# Nanobody mutants against an Algoriphagus NlpE N-terminal domain-containing protein

Target, the NlpE N-terminal domain-containing protein from Algoriphagus: MFWKRTKIKLLFYAMLFTLIACSQIRNEDEELVEYIAKITASKSPEGNFIILADNGCSGCRKIVQQYSLSHPQEEFETTLIIRDIKTLDMVKDDFWDFSGKLFIDSLRVYEKTDLNLPPAISFSIQNGKIKPLPLDLDI

Starting nanobody, numbered sequentially like the target: QVQLQESGGGLVQAGGSLRLSCVASGRTGSIISAVWFRQAPGKERKFVAAIQGEATDYAESVKGRFTISRDNAKNTVHLQMNSLKPEDTAVYYCHSSFEGEYRYYWGKGTQVTVSS

The two are predicted to dock like this:
Amino acid sequence: MFWKRTKIKLLFYAMLFTLIACSQIRNEDEELVEYIAKITASKSPEGNFIILADNGCSGCRKIVQQYSLSHPQEEFETTLIIRDIKTLDMVKDDFWDFSGKLFIDSLRVYEKTDLNLPPAISFSIQNGKIKPLPLDLDI
Amino acid sequence: QVQLQESGGGLVQAGGSLRLSCVASGRTGSIISAVWFRQAPGKERKFVAAIQGEATDYAESVKGRFTISRDNAKNTVHLQMNSLKPEDTAVYYCHSSFEGEYRYYWGKGTQVTVSS
Repeated sequence: MFWKRTKIKLLFYAMLFTLIACSQIRNEDEELVEYIAKITASKSPEGNFIILADNGCSGCRKIVQQYSLSHPQEEFETTLIIRDIKTLDMVKDDFWDFSGKLFIDSLRVYEKTDLNLPPAISFSIQNGKIKPLPLDLDI
Repeated sequence: QVQLQESGGGLVQAGGSLRLSCVASGRTGSIISAVWFRQAPGKERKFVAAIQGEATDYAESVKGRFTISRDNAKNTVHLQMNSLKPEDTAVYYCHSSFEGEYRYYWGKGTQVTVSS
């Protein structure tokens, strides 16, 4: 199941109105940026990101592929990260010619984080902060 | 264009050792990341070991027995396999990327057979 923009925003905003969730939300965003920095070997990651779980969503990889084929300028500016590696069939079969940057979490760093991402997620990083990326990856 | 070739497989008795090599050919930068997978007959491919830079990781089933390393001068990644067991029998595949490239390449595989 892809990122449900309305439901996830509402859940995210509900957490912002609790006294306890504020520092937890900031820590989760900071941990996501740190994860990206580690995977890409970049101290200050910037730009557009898509993170896919390997074999974690049966339709997600095809939707990202179709979006990339339809929006080649955005693909060029986008970094694709494959996490929870199993077979890497999606890299071999669907993303072999991805024109943006492609990284594989080969050391399985995601498993060592406290992150709980959906099988497909998109966002941008601007000045070290997570911002929404308006991709409709909801299936 | 860029080719990865695995070698060093073969038939070995349980408890023995093998050293697999994955050699890149063609015009490439240095290997920066490599993952070994294995596939037993009728089974899905499974992660074995990975190296990125100097960092390594291993599947639980091979920790302490297998060691991944790379030799940038020869553009080669190695998998040292010790204390081999019959359940290590599989085709072993190398999956590698190179500095300055954001693409990944597969080798054709090398057969490892461990007899009891």

All structures and effects on binding here were computed predictions, and none was measured.

## Mutant 1: T56N + R103S

Owing to T56N + R103S, the complex was predicted to weaken. In the starting design, which served as the template, CDR2 residue T56 had only grazed target L107, and CDR3 residue R103 had only grazed target W96. The mutant could not be placed on the target with confidence, so its new contacts were unknown. Such light contacts did little to explain the loss, and neither swap could be singled out. Both were discarded.

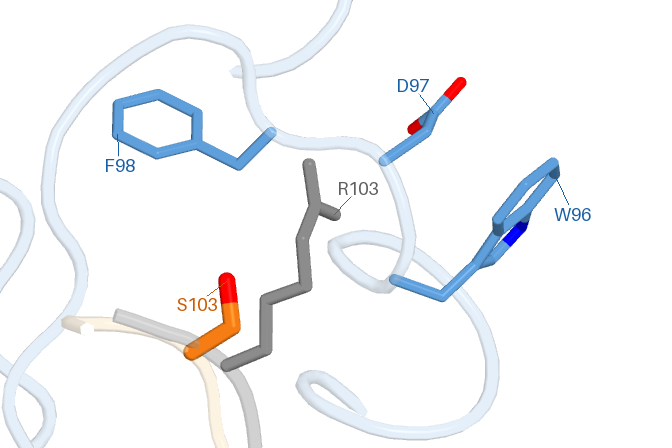
The R103S swap near target W96, D97 and F98, with the old side chain in gray, the new one in orange and target residues in blue. Here and below, any dashes link polar atoms that lie close in one sampled model; a bond that most other predictions lack is treated as absent in the text.

## Mutant 2: A59L + Y104M

Relative to the template, A59L + Y104M weakened the predicted association with the target. Binder A59, in CDR2, had made only slight contact with target R108. Binder Y104, in CDR3, had lain against L102 and I104 of a target strand and hydrogen-bonded to the I104 backbone. No reliable binding mode emerged for the mutant. Methionine lacks both the flat ring and the hydroxyl of tyrosine, which made Y104M the likelier cause, although the paired swaps could not be separated. Neither was kept.

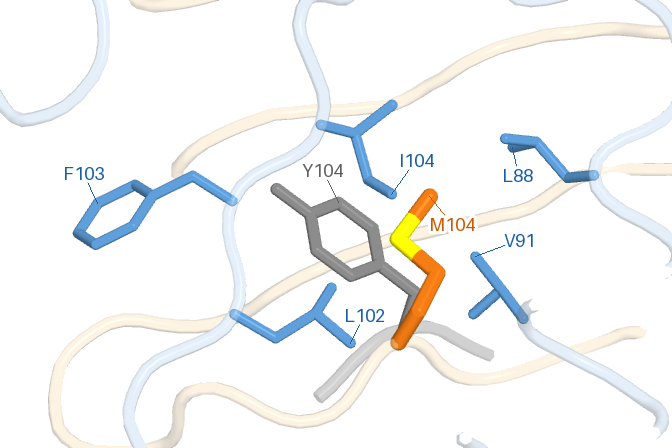
The Y104M swap with target L88, V91, L102, F103 and I104.

## Mutant 3: S33T + Y58N

Note on S33T + Y58N: predicted binding went up. In CDR1, S33 had hydrogen-bonded to target S106, whereas T33 only brushed it. In CDR2, N58 retained the hydrogen bond that Y58 had made to target R108. That bond came from the binder's backbone, so it could survive a change of side chain.

The contacts did not account for the gain, since a hydrogen bond was lost, and the credit could not be assigned to either swap. Both were carried into the new template.

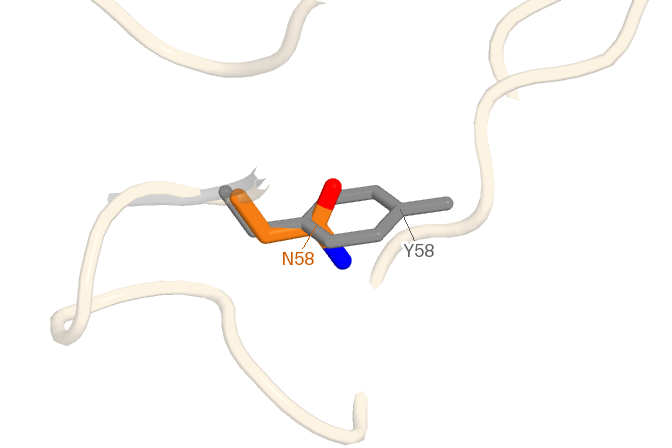
The Y58N swap, with no target residue near enough to be drawn.

## Mutant 4: Y102L

Owing to Y102L, the modelled complex weakened sharply. Binder Y102, in CDR3, had rested against target K101 and F103, on the same strand that binder Y104 contacted. With leucine there, the placement of the nanobody became uncertain. An aromatic ring can lie along the aliphatic stem of a lysine and against a phenylalanine, and the shorter, branched leucine probably could not cover that surface. The template kept Y102.

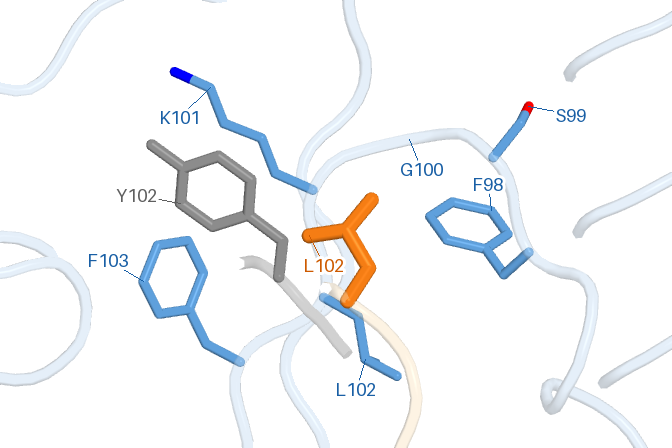
The Y102L swap beside the target stretch from F98 to F103.

## Mutant 5: D57F

Relative to the template, D57F greatly weakened the predicted association. Binder D57, in CDR2, had touched L107 and formed a salt bridge with R108, both in a target loop. The mutant gave no trustworthy pose. Phenylalanine could in principle suit a neighbouring leucine, but it removed the negative charge facing the arginine and added considerable bulk. The lost charge pairing was a plausible cause, and the swap was dropped.

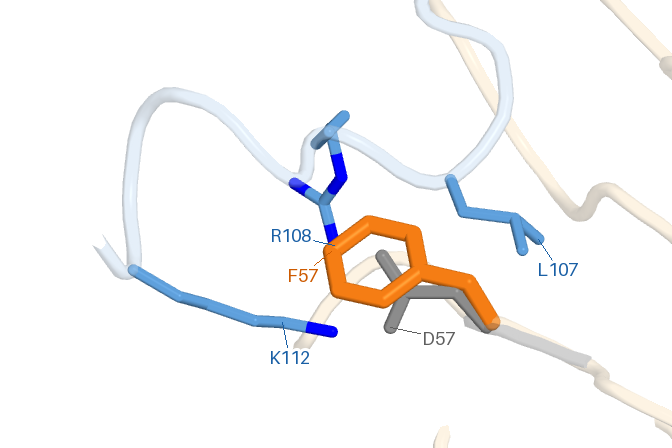
The D57F swap, overlaid on the earlier design's pose, with target L107, R108 and K112.

## Mutant 6: D57G + Y102D

Note on D57G + Y102D: predicted binding went down. Glycine removed the binder side chain that had paired with target R108 and touched L107. Aspartate replaced the ring that had rested on target K101 and F103. The resulting complex was too uncertain to show whether the new carboxylate could reach K101. With separate parts of the interface altered together, their shares of the loss were unknown. The template stayed unchanged.

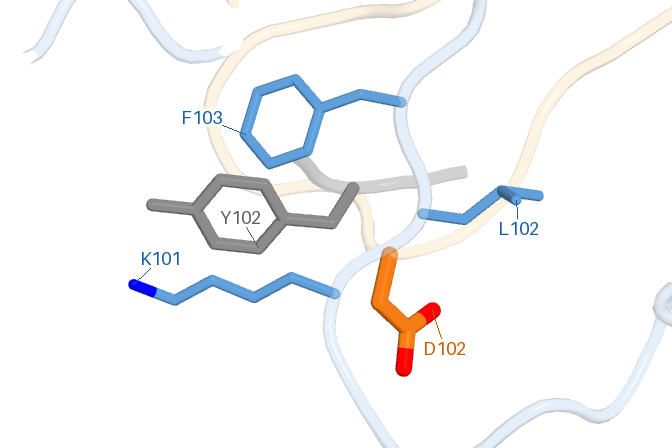
The Y102D swap, overlaid on the earlier design's pose, with target K101, L102 and F103.

## Mutant 7: D57H

Owing to D57H, the complex was predicted to become much weaker. Histidine is polar and can form hydrogen bonds, but it is mostly neutral at physiological pH and could not replace the salt bridge from binder D57 to target R108. The nanobody again had no well-defined position. Polarity alone appeared insufficient at this site, and D57 was retained.

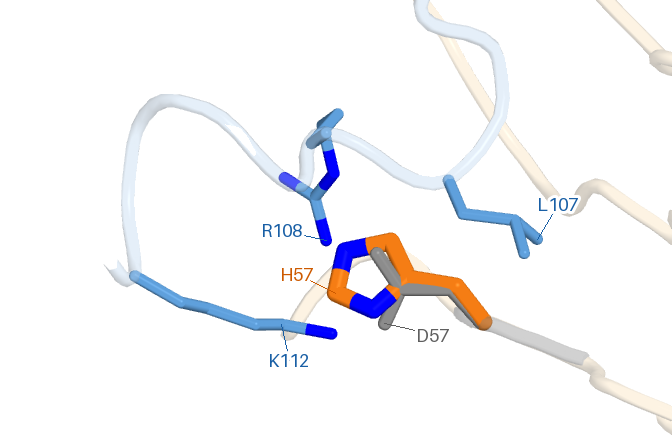
The D57H swap, overlaid on the earlier design's pose, with target L107, R108 and K112.

## Mutant 8: Q52L

Relative to the template, Q52L severely weakened the computed association. Binder Q52, in CDR2, had packed against target L107, so leucine might have seemed a natural partner, yet the mutant could not be docked reliably. The old contact alone did not explain this. Possibly the site needed the longer reach of glutamine, or its polar amide beside the target loop. The swap was not adopted.

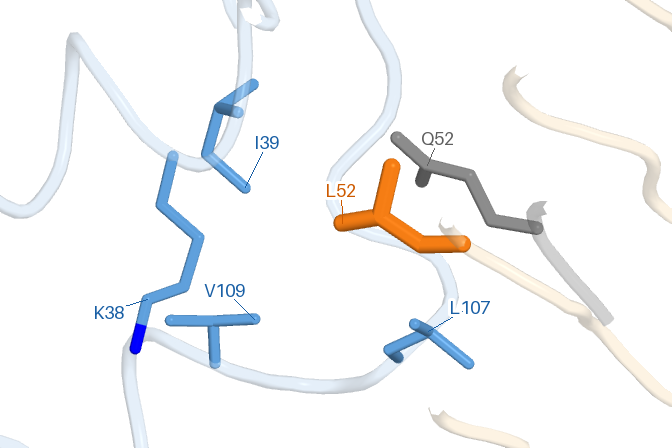
The Q52L swap with target K38, I39, L107 and V109.

## Mutant 9: Y102F

Note on Y102F: predicted binding stayed about level. Binder F102 lay against target K101 and F103 just as the tyrosine had. Because this swap removed only the hydroxyl, it suggested that the six-membered ring did the useful work, which also fitted the loss seen with leucine. With no clear gain, the template kept Y102.

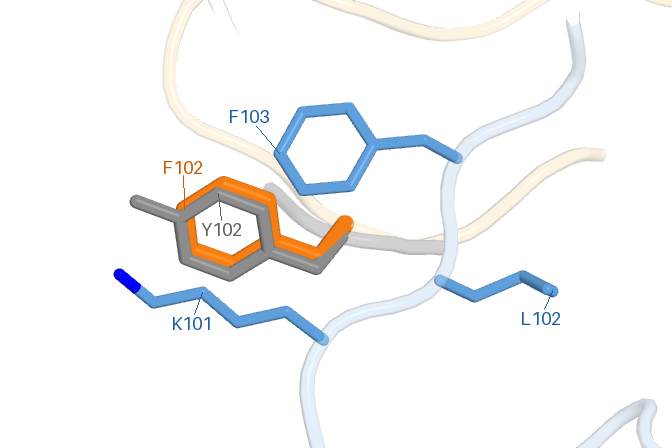
The Y102F swap with target K101, L102 and F103.

## Mutant 10: Y102W

Owing to Y102W, the modelled complex weakened. Tryptophan preserved aromatic character at the binder position facing target K101 and F103, but no dependable pose was obtained. Taken with the leucine and phenylalanine mutants, this suggested that size and shape mattered as well as aromaticity, and that the fused rings of an indole fitted less well than a single ring. The swap was discarded.

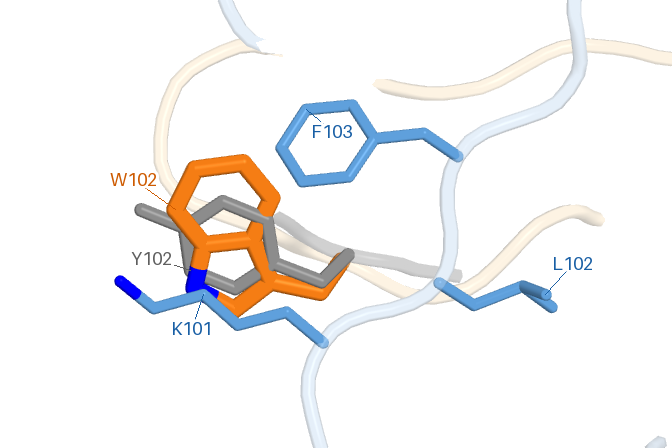
The Y102W swap with target K101, L102 and F103.

## Mutant 11: Y104D

Relative to the template, Y104D weakened the predicted association by a wide margin. In this template, binder Y104 lay across target L102, F103 and I104 and hydrogen-bonded to the I104 backbone. The mutant's binding mode was unresolved. Aspartate would cover little of this hydrophobic stretch, and burying its charge there would probably be costly. Y104 stayed.

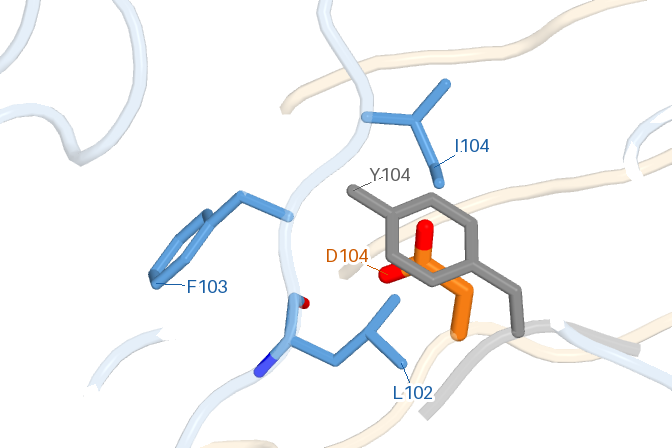
The Y104D swap with target L102, F103 and I104.

## Mutant 12: Y104E

Note on Y104E: predicted binding went down. Glutamate reaches further than aspartate, but it likewise offered a carboxylate where the binder's tyrosine had covered target L102, F103 and I104. The loss was less severe than with aspartate, though with neither mutant placed confidently, the difference could not be traced to contacts. Both results, along with the earlier methionine double mutant, were consistent with a preference for the tyrosine ring. The template was unchanged.

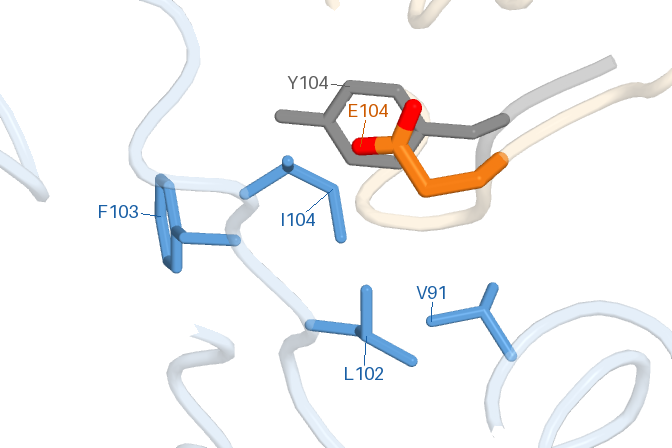
The Y104E swap with target V91, L102, F103 and I104.

## Mutant 13: A50S

Owing to A50S, the complex was predicted to strengthen. Binder A50, in CDR2, had simply packed against target S106. Serine kept that contact and added a hydrogen bond to the S106 backbone, and nearby binder Q52 also gained a hydrogen bond to S106. A small hydroxyl seemed to suit this polar loop residue, supplying a bonding partner with little extra bulk. A50S joined S33T + Y58N in the template.

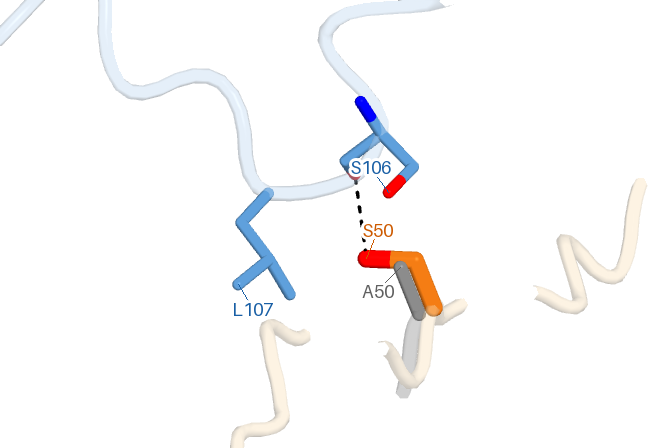
The A50S swap with target S106 and L107.

## Mutant 14: D57G

Relative to the updated template, D57G greatly weakened the predicted association. Made on its own this time, the swap stripped away the side chain that met target L107 and R108, and left no credible pose. Glycine adds no bulk, so crowding could not explain every loss at binder position 57, although it may also have loosened the loop. What phenylalanine, histidine and glycine shared was the lack of a negative charge, which pointed to the salt bridge. D57 remained.

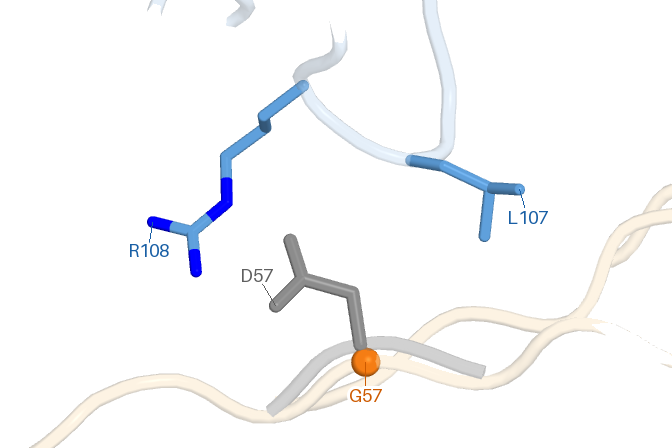
The D57G swap, overlaid on the earlier design's pose, with target L107 and R108.

## Mutant 15: H95L

Note on H95L: predicted binding went up substantially. Binder H95, at the base of CDR3, had packed against target L88 and I104, while leucine touched them only lightly. The surrounding framework contacts shifted too: binder F37 left target T87 and met I85, and binder E44 came to rest against T87.

Closer packing at position 95 was therefore not the explanation. Removing a polar imidazole from between hydrophobic residues may have lowered the cost of burial, or may have let the framework settle more favorably. The swap was kept.

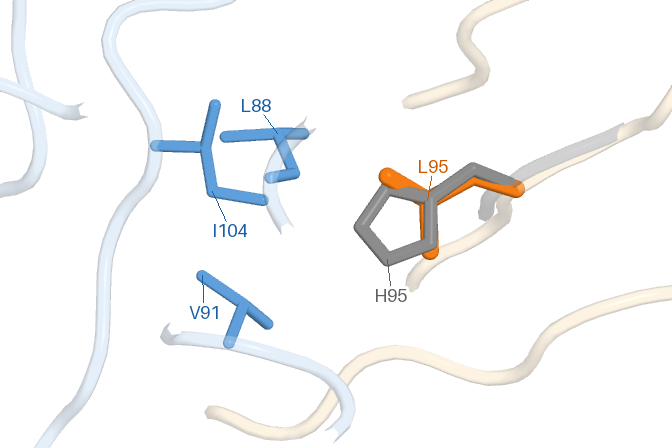
The H95L swap with target L88, V91 and I104.

## The final design and what the target favored

The best design carried S33T + A50S + Y58N + H95L. It had a confidently modelled interface and was predicted to bind far better than the starting nanobody.

Final sequence: QVQLQESGGGLVQAGGSLRLSCVASGRTGSIITAVWFRQAPGKERKFVASIQGEATDNAESVKGRFTISRDNAKNTVHLQMNSLKPEDTAVYYCLSSFEGEYRYYWGKGTQVTVSS

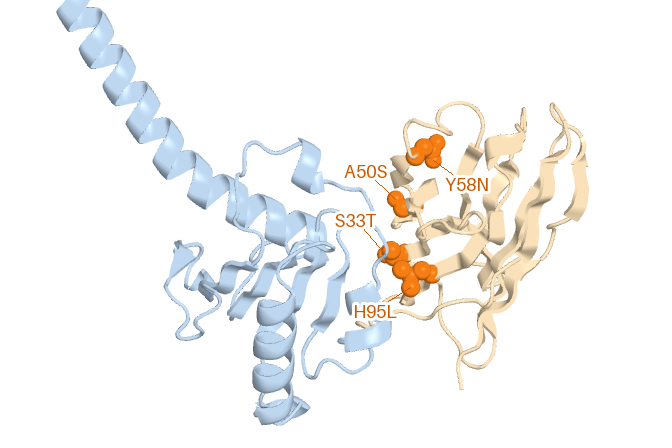
The whole final complex, with the target in pale blue, the binder in pale orange and the side chains that differ from the start as orange spheres.

At the target's S106 to R108 loop, the predictions favored polar and charged CDR2 side chains. These were an aspartate at binder position 57 to pair with R108, a serine at 50 to bond with the S106 backbone, and a glutamine at 52 to bond with S106 while touching L107. Position 58 bonded to R108 through its backbone and did not need a tyrosine.

Along the target's K101 to I104 strand, the predictions favored single aromatic rings from CDR3: tyrosine or phenylalanine at binder position 102, and tyrosine at 104. Binder R103 also hydrogen-bonded to the backbone of target F98 in the final model, but was never changed alone.

Around target I85 and L88, the modelled interface was largely hydrophobic, and leucine was favored over histidine at binder position 95. Framework residues F37, F47 and W106 covered this patch, while binder R45 bonded to the backbone of target T87 and paired with D89, despite lying near the like charge of K92. None of these framework positions was varied.

The predictions argued against removing the negative charge at binder position 57, placing leucine at 52, using leucine or tryptophan at 102, and putting an acidic side chain at 104 against the target's hydrophobic strand.